Side-chain changes in a minibinder against an HxlR-type helix-turn-helix protein

The starting design was an 87-residue helical minibinder that laid its second and third helices against an HTH hxlR-type domain-containing protein from Chitinophagaceae. Every structure and every statement about binding here comes from computational prediction, not experiment.

Target sequence: MYTRKIPRLYNCSLEVTMEVMGGKWKPFIICYLQQGPKRPSELLKMINGASKRVISQQLKELEDHEIVAKNVYAEVPLRTEYYLTDFGKELLPVVLMMEQWGRKYQPHLENKRTA

Starting design: GKSIPELRAEFEKTQKKRRAELRKLYAYLGDPVGRALMDMLFDAAEEIVASTNDKDELKLKISLIVNVAEVLLEKARRAVAAKKAAQ

The two are predicted to dock like this:
């Protein structure tokens, strides 16, 4: 006698979301890239507190999930720019709602830090 | 460059047009849940713009909000086209 389990791939759809865009800077990267293509160095300047290594790693993860893509221009030195794919653009409403909630919660968080 | 009041005024004018188009599309689709979600996103957008007082941050948020509205428009236009093709 045997019992077979077919494990669920995910516990719920939020796990998919976290797999794709889970990472402190990924919503920021998405937010800045909706303005148009950007070099990694431009993103680093726009995101206070992020290291070059972490931004590069999170760009790679977003690229692996097809949320961003890059163009490499044949120049000396090579110029690489990242941009949002069509899949990446579909995350923009999610980023907007994250921003809205963060704004509503911010006074509570600030009060805890100063209390 | 434009002042914060000028940025807000231009944003409000263009968002009013986008919202009006989306309302017509959702009316054609008969999708009250989609309409409610769209209205929630537009209301959130207005709150963010009204309370953003740094010019660089305002430009970033307006850009984000405009792109969200365009995503919604593209999806709604495709759904309407598909519904018309099925008739």
């Amino acid at each position: 006698m045997y019992t077979r389990k077919i494990p669920r791939l995910y516990n719920c759809s939020l796990e998919v979301t976290m797999e794709v865009m889970g990472g402190k800077w990924k919503p920021f990267i998405i937010c800045y890239l909706q303005q148009g293509p950007k070099r990694p160095s431009e993103l680093l300047k726009m995101i206070n507190g992020a290291s070059k290594r972490v931004i590069s790693q999170q760009l790679k993860e977003l690229e692996d999930h097809e949320i961003v893509a890059k163009n490499v221009y044949a120049e000396v030195p090579l110029r690489t720019e990242y941009y949002l794919t069509d899949f990446g653009k579909e995350l923009l409403p999610v980023v907007l709602m994250m921003e809205q909630w963060g704004r509503k919660y911010q006074p509570h968080l600030e009060n805890k830090r100063t209390a | 460059g434009k002042s914060i009041p000028e940025l807000r005024a231009e944003f409000e004018k263009t968002q009013k047009k986008r919202r009006a188009e989306l309302r017509k599309l959702y009316a054609y689709l008969g999708d009250p849940v989609g309409r409610a979600l769209m209205d929630m996103l537009f209301d959130a957008a207005e709150e963010i713009v009204a309370s953003t007082n740094d010019k660089d941050e305002l430009k970033l948020k307006i850009s984000l909000i405009v792109n969200v509205a365009e995503v919604l428009l593209e999806k709604a236009r495709r759904a309407v086209a598909a519904k018309k093709a099925a008739q």

Binder Leu41, Leu64 and Val68 covered a nonpolar patch that included target Leu92, Pro93, Val95, Leu96 and Met97. Along helix 2, binder Ala44 rested against target Gln100, Ile48 lay across target Leu96, Glu99, Gln100 and Arg103, and Ser51 hydrogen-bonded to that arginine. On helix 3, binder Lys61 formed a salt bridge with target Glu99, which also had binder Glu57 nearby. Binder Ser63 and Asn67 hydrogen-bonded to target Gln34, Leu60 lay against target Cys31, Tyr32 and Gln35, and Val71 met target Lys89.

All mutations were in the binder. Each mutant was made from and compared with the parent sequence, meaning the leading design at that point.

Mutant 1. Ser63→Phe was predicted to be deleterious. This helix 3 serine had hydrogen-bonded to target Gln34, and the mutant could not be placed reliably on the target. Phenylalanine lacks the hydroxyl and is much bulkier, so either the lost bond or crowding may have been responsible.

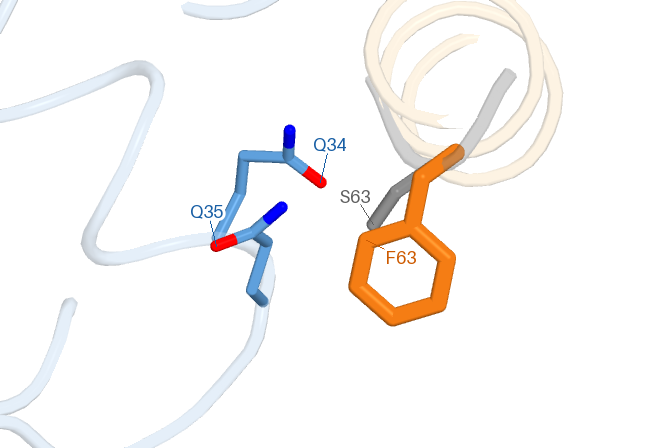
Ser63→Phe beside target Gln34 and Gln35, with the old side chain gray, the new one orange and target residues blue. Only one of the repeated predictions is pictured each time, with dashes for its possible hydrogen bonds; some don't hold up in repeat predictions, and the text doesn't count them.

Mutant 2. With Glu10→Gln and Val68→Thr, predicted affinity rose, and both were carried forward. Position 10, in helix 1, had no lasting contact with the target in either form. Thr68 touched target Leu92, Pro93 and Leu96 just as valine had, consistent with their similar branched shapes. The contacts did not explain the gain, and neither mutation could be credited alone.

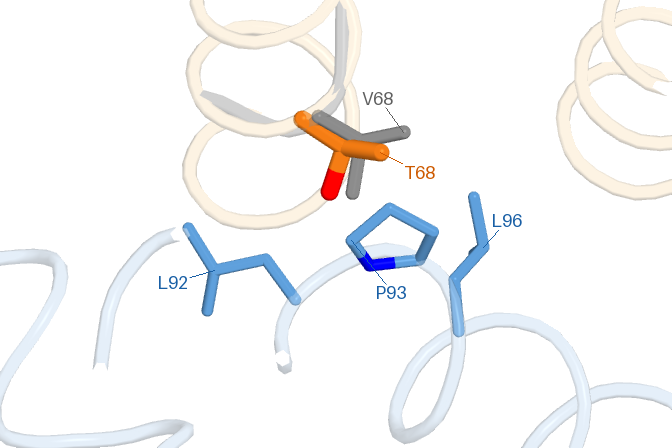
Val68→Thr with target Leu92, Pro93 and Leu96.

Mutant 3. Ala44→Tyr and Ser51→Glu made the modelled interaction weaker. On helix 2, Ala44 had sat against target Gln100 and Ser51 had hydrogen-bonded to target Arg103. Glutamate might in principle pair with arginine, but no dependable complex emerged to show it. One possibility was that tyrosine needed more room than the alanine site offered.

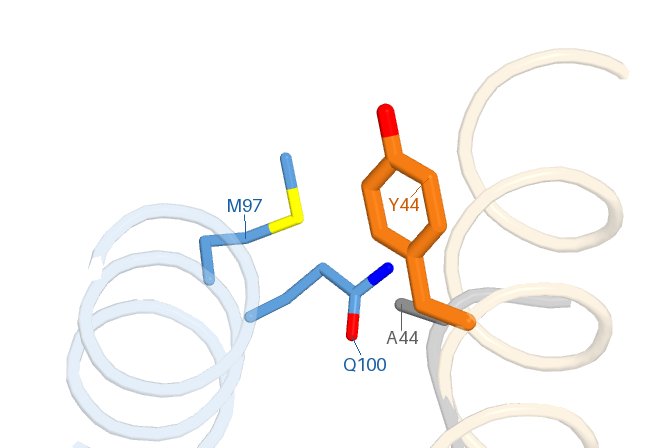
Ala44→Tyr near target Met97 and Gln100.

Mutant 4. The combination of Val33→Ile, Leu41→Val, Lys59→Glu and the reversion Thr68→Val was computed to be unfavorable. Binder positions 33 and 59 had lain outside the interface, while Leu41 had reached target Pro93, Leu96 and Met97, beside Thr68. The mutant's placement was uncertain. A shorter side chain at 41 may have covered the nonpolar patch less well, though the other mutations could have contributed.

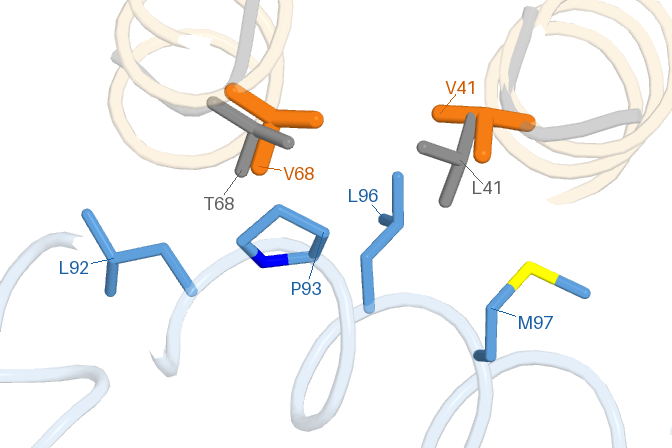
Thr68→Val and Leu41→Val with target Leu92, Pro93, Leu96 and Met97.

Mutant 5. Carrying Ile48→Leu and Leu64→Met, this mutant was expected to be a weaker binder. Ile48 had lain against target Glu99, Gln100 and Arg103, and Leu64 against target Cys31, Gln34, Val95 and Leu96. Both replacements were hydrophobic, yet no trustworthy binding arrangement resulted, suggesting that shape mattered at one or both sites.

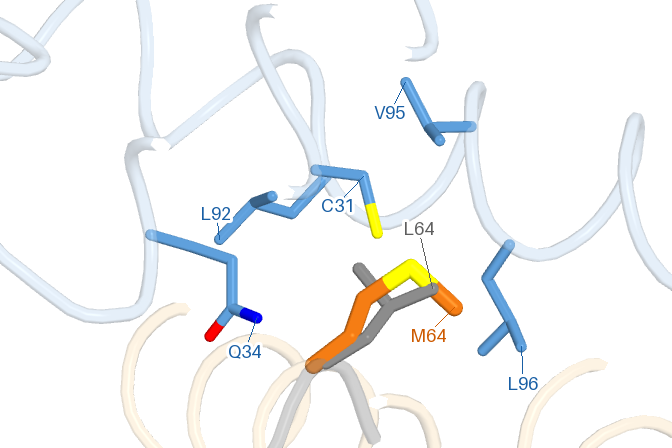
Leu64→Met among target Cys31, Gln34, Leu92, Val95 and Leu96.

Mutant 6. Predicted affinity fell sharply with Ala44→Arg and Thr68→Ala. The complex was too uncertain to read new contacts from. Arginine put a long, charged side chain where a methyl group had met target Gln100, and alanine removed the branch that had touched target Leu92, Pro93 and Leu96. Crowding at one site and a gap at the other were both plausible.

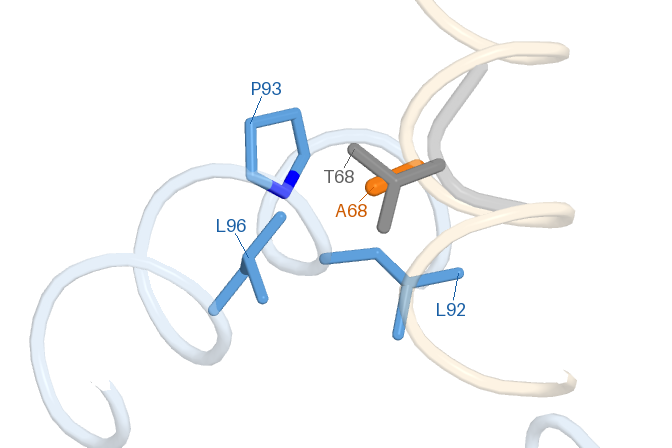
Thr68→Ala beside target Leu92, Pro93 and Leu96.

Mutant 7. Ser51→Gly was predicted to be neutral and was not kept. The serine's hydrogen bonding to target Arg103 disappeared. Meanwhile, binder Ile48 gained contact with target Leu96, and the like-charge approach of binder Glu57 to target Glu99 was relieved. Either the serine contributed little or these shifts made up for it.

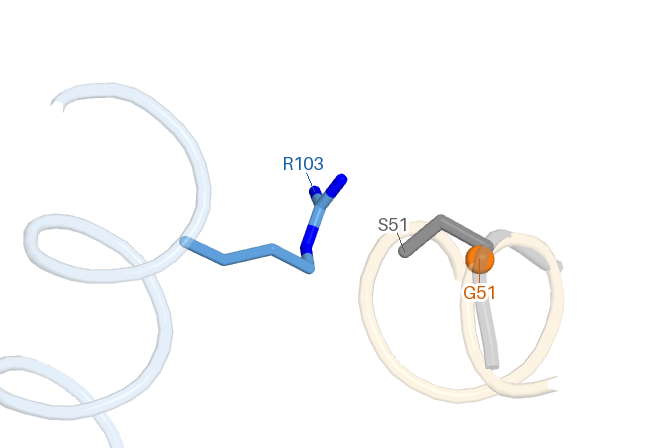
Ser51→Gly next to target Arg103.

Mutant 8. Leu25→Lys made the modelled interaction much stronger and entered the parent sequence. Neither side chain at this helix 1 position made sustained contact with the target, so the interface offered no explanation. Lysine may have suited the binder's own fold or surface better, but that was only an inference.

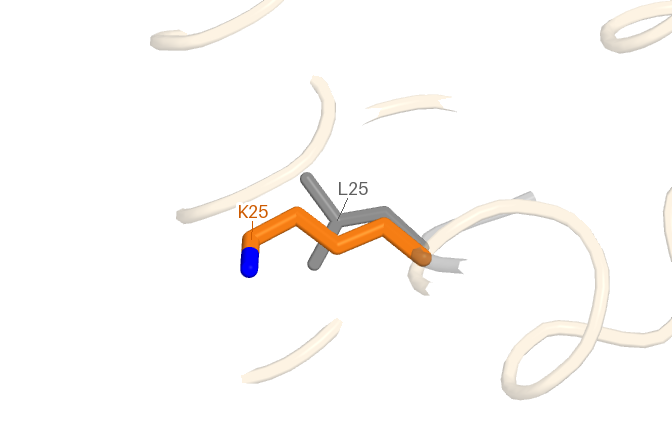
Leu25→Lys, with no target residue near enough to be drawn.

Mutant 9. Together, Ala44→Gly, Glu47→Asp, Ile48→Pro and Lys61→Glu were computed to be highly unfavorable. In the parent sequence, Glu47 had hydrogen-bonded to target Gln100 and formed a salt bridge with target Lys104, and Lys61 had paired with target Glu99. No credible complex remained. Glycine and proline could have destabilized helix 2 where it met Gln100, and a glutamate at 61 would be expected to repel Glu99.

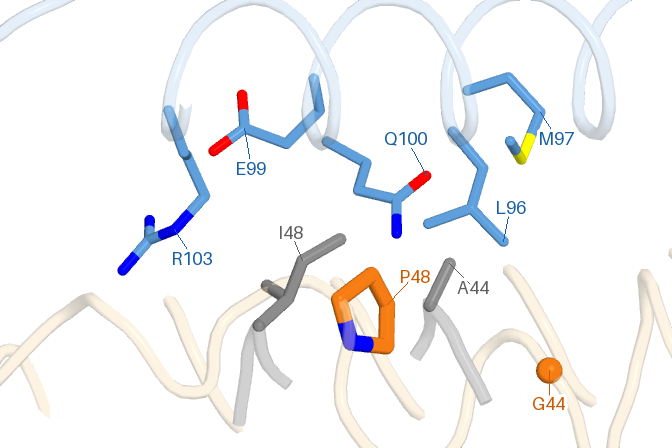
Ile48→Pro and Ala44→Gly laid onto the parent's pose, with target Leu96, Met97, Glu99, Gln100 and Arg103.

Mutant 10. Thr52→Lys with Ser63→Arg was predicted to be strongly deleterious. Thr52, in the loop after helix 2, had hydrogen-bonded to target Arg103, and Ser63 to target Gln34. The mutant's position on the target was unresolved. Lysine may have been repelled by Arg103, while arginine at 63, like phenylalanine earlier, may have been too large.

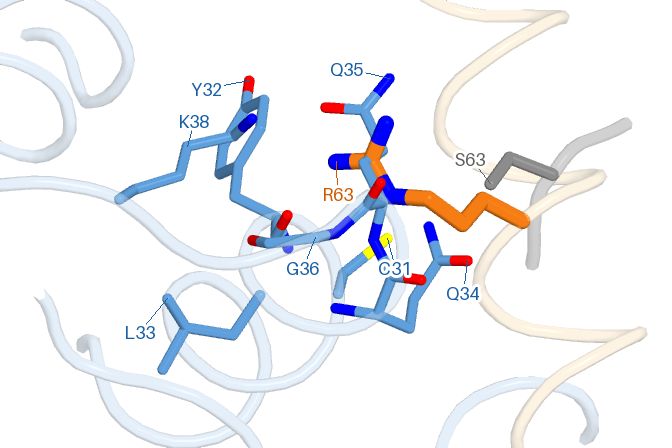
Ser63→Arg laid onto the parent's pose, near target Cys31, Tyr32, Gln34, Gln35 and Lys38.

Mutant 11. Predicted affinity stayed about level with Arg18→Ala and Glu74→Lys, and the parent sequence was retained. Binder position 18 remained away from the interface. Lys74 made a new but glancing contact with target Asp86, while binder Glu47 lost its salt bridge to target Lys104. Bringing opposite charges into slight contact at the rim gave no evident net gain.

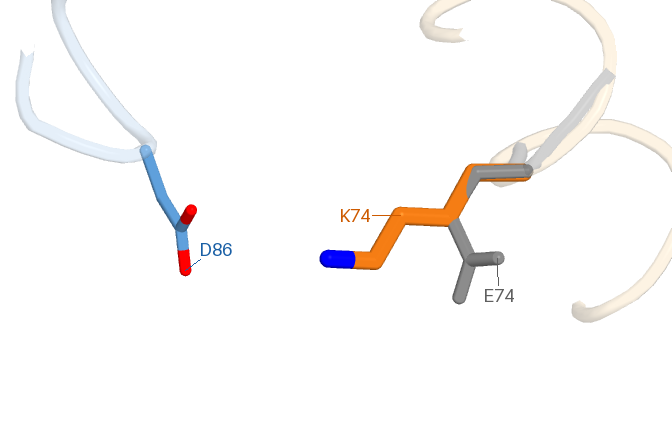
Glu74→Lys near target Asp86.

Mutant 12. Arg18→Ala, Thr52→Val, Glu57→Asp and Ile65→Ala were jointly predicted to be beneficial, and all were carried forward. None of the new side chains touched the target consistently. Binder position 52 gave up its hydrogen bond to target Arg103, and position 57 lost both a salt bridge to Arg103 and its closeness to target Glu99. Position 65 released target Leu96, as did binder Thr68, and binder Ala45 and Ile48 met that leucine instead. Ile48 and the Ser51 backbone also let go of Arg103. Reduced repulsion or repacking around Leu96 may have helped, but no mutation was isolated.

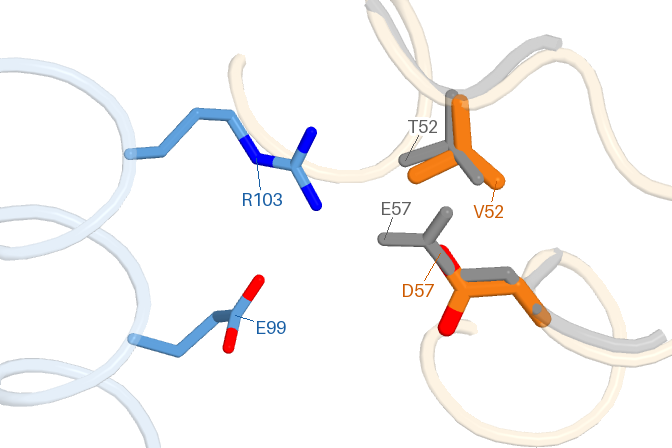
Glu57→Asp and Thr52→Val with target Glu99 and Arg103.

Mutant 13. Val71→Thr and Lys75→Gln left the modelled interaction essentially unchanged and were not adopted. On helix 3, Thr71 kept valine's contact with target Lys89, and Gln75 newly grazed target Glu90. Binder Glu47 lost its salt bridge to target Lys104, and binder Leu64 its contact with target Leu92. This edge seemed to accept a polar residue of valine's shape.

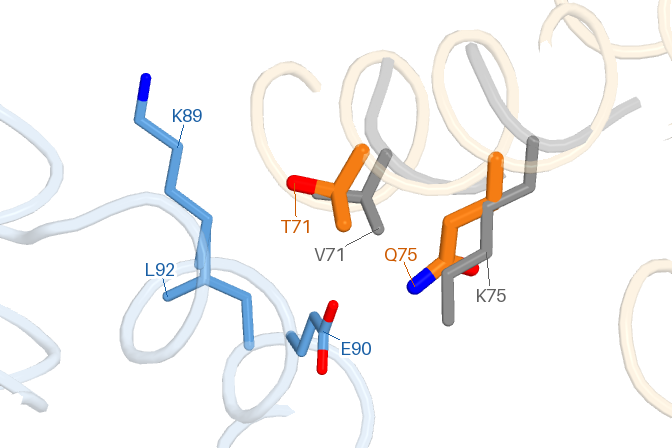
Val71→Thr and Lys75→Gln with target Lys89, Glu90 and Leu92.

Mutant 14. Ala44→Pro gave what was expected to be a much weaker binder. Proline kept the contact with target Gln100 and added target Met97, but binder Leu41 lost target Pro93 and binder Glu47 lost its salt bridge to target Lys104. Proline cannot donate a backbone hydrogen bond, so it probably distorted helix 2 and displaced its neighbors.

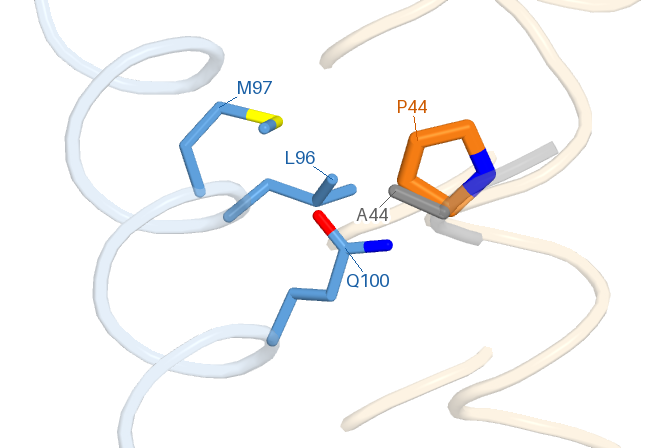
Ala44→Pro beside target Leu96, Met97 and Gln100.

Mutant 15. The modelled interaction became far weaker with Ala44→Val, Glu47→Leu, Asn67→His and Thr68→Leu, and the mutant had no well-defined placement. Leucine could not reproduce the polar bonds from binder Glu47 to target Gln100 and Lys104. Histidine may not have matched the bonding of binder Asn67 to the side chain and backbone of target Gln34. Added bulk at 44 and 68 was another possible cause.

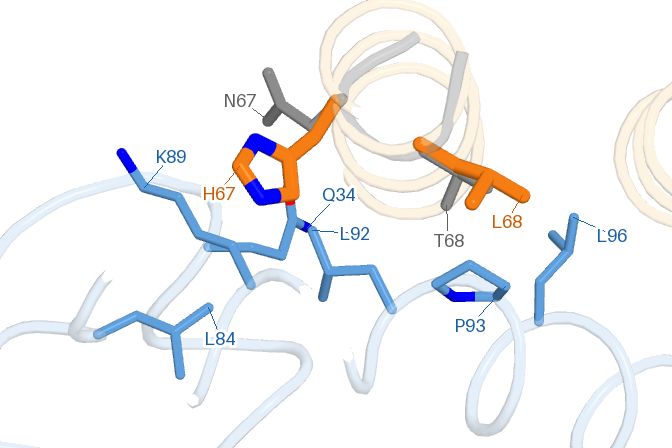
Thr68→Leu and Asn67→His laid onto the parent's pose, with target Gln34, Lys89, Leu92, Pro93 and Leu96.

Mutant 16. For Ile48→Pro, Asp57→Pro, Lys61→Ala and Asn67→Asp, predicted affinity dropped steeply, leaving no reliable complex. Binder Asp57 had been out of contact, but Ile48 had covered target Leu96, Glu99 and Gln100, and prolines could have disturbed both interface helices. Alanine at 61 could not pair with target Glu99, and aspartate at 67 lacked the amide donor available for bonding to target Gln34.

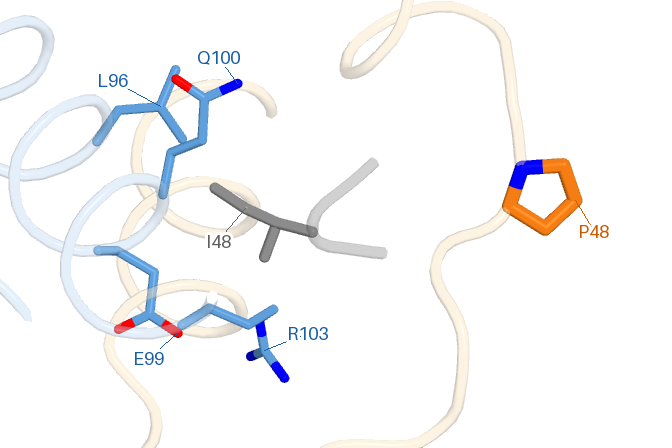
Ile48→Pro laid onto the parent's pose, with target Leu96, Glu99, Gln100 and Arg103.

Mutant 17. Met40→Gln plus Glu47→Asp was computed to be neither favorable nor unfavorable, so the parent sequence stood. Binder position 40 only brushed target Met97 in either form. The shorter Asp47 exchanged polar bonds to target Gln100 and Lys104 for marginal contact, while binder Asp57 gained a salt bridge to target Arg103. One peripheral charge pair may have substituted for another.

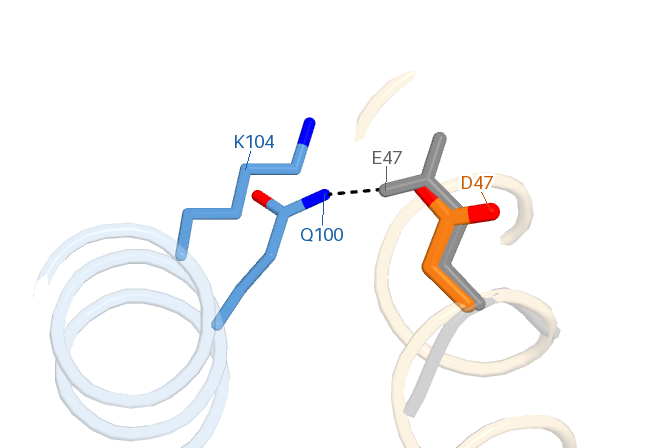
Glu47→Asp with target Gln100 and Lys104.

Mutant 18. Leu64→Asn was predicted to be severely deleterious. This helix 3 leucine had nestled among target Cys31, Gln34, Leu92, Val95 and Leu96, and the mutant could not be docked convincingly. An amide of similar size would have to shed water to enter this largely nonpolar site, which probably explained the loss.

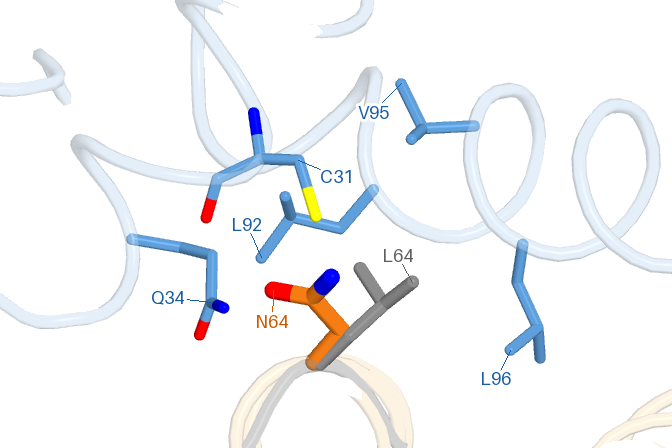
Leu64→Asn laid onto the parent's pose, among target Cys31, Gln34, Leu92, Val95 and Leu96.

Mutant 19. With Ser51→Tyr, Ser63→Lys, Asn67→Ser and Val71→Asp, the design was expected to be a far weaker binder. Its arrangement on the target was indeterminate. Both binder residues that had hydrogen-bonded to target Gln34 were replaced, one by a longer side chain and one by a shorter. Bulk beside target Arg103 or the lost nonpolar contact with target Lys89 could also have contributed.

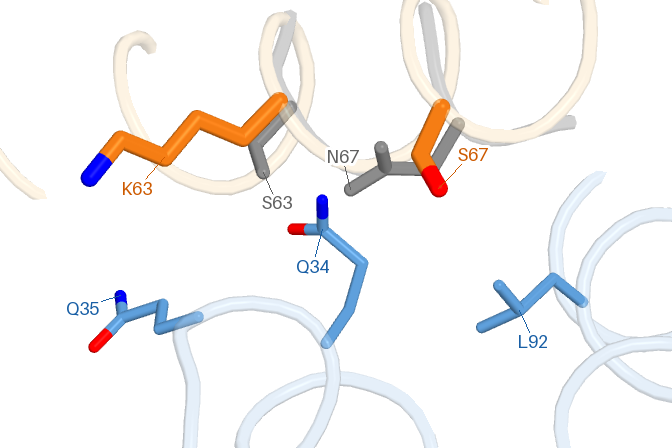
Asn67→Ser and Ser63→Lys with target Gln34, Gln35 and Leu92.

The best design overall was mutant 12, which had a confidently modelled interface and was predicted to be a much stronger binder than the start. It carried Glu10→Gln, Arg18→Ala, Leu25→Lys, Thr52→Val, Glu57→Asp, Ile65→Ala and Val68→Thr.

Final design: GKSIPELRAQFEKTQKKARAELRKKYAYLGDPVGRALMDMLFDAAEEIVASVNDKDDLKLKISLAVNTAEVLLEKARRAVAAKKAAQ

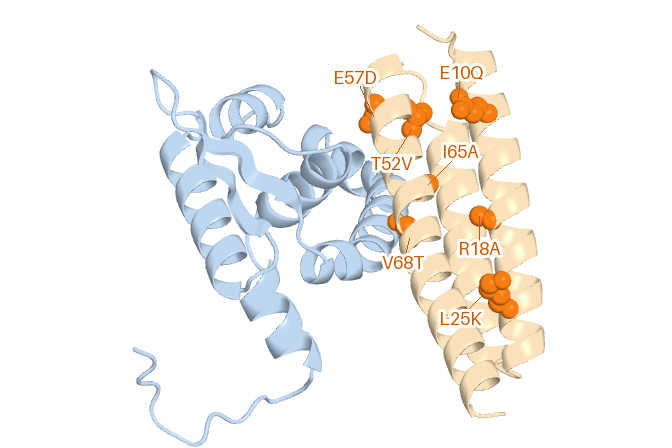
The whole final complex, with the target pale blue, the binder pale orange and side chains that differ from the start as orange spheres.

The predictions favored close nonpolar coverage of target Cys31, Leu92, Pro93, Val95, Leu96 and Met97. Binder Leu64 had the clearest individual support. Around it, the favored design kept Leu41 and Ile48, small alanines at 44 and 45, and a compact, branched Thr68, although most changes at these sites came in combinations. Leu60 also contributed contacts but was never varied.

Among polar contacts, the predictions favored Ser63 and Asn67 facing target Gln34, and a positive Lys61 facing target Glu99. Bonds to target Arg103 and Lys104 appeared more exchangeable, and binder position 71 accepted valine or threonine. Away from the interface, lysine at binder position 25 was strongly favored, for reasons the contacts did not reveal.

The predictions argued against proline in the interface helices, a polar residue at binder position 64 and large side chains at 63. Less directly, they also disfavored bulk at 44 and the removal or reversal of the charge at 61.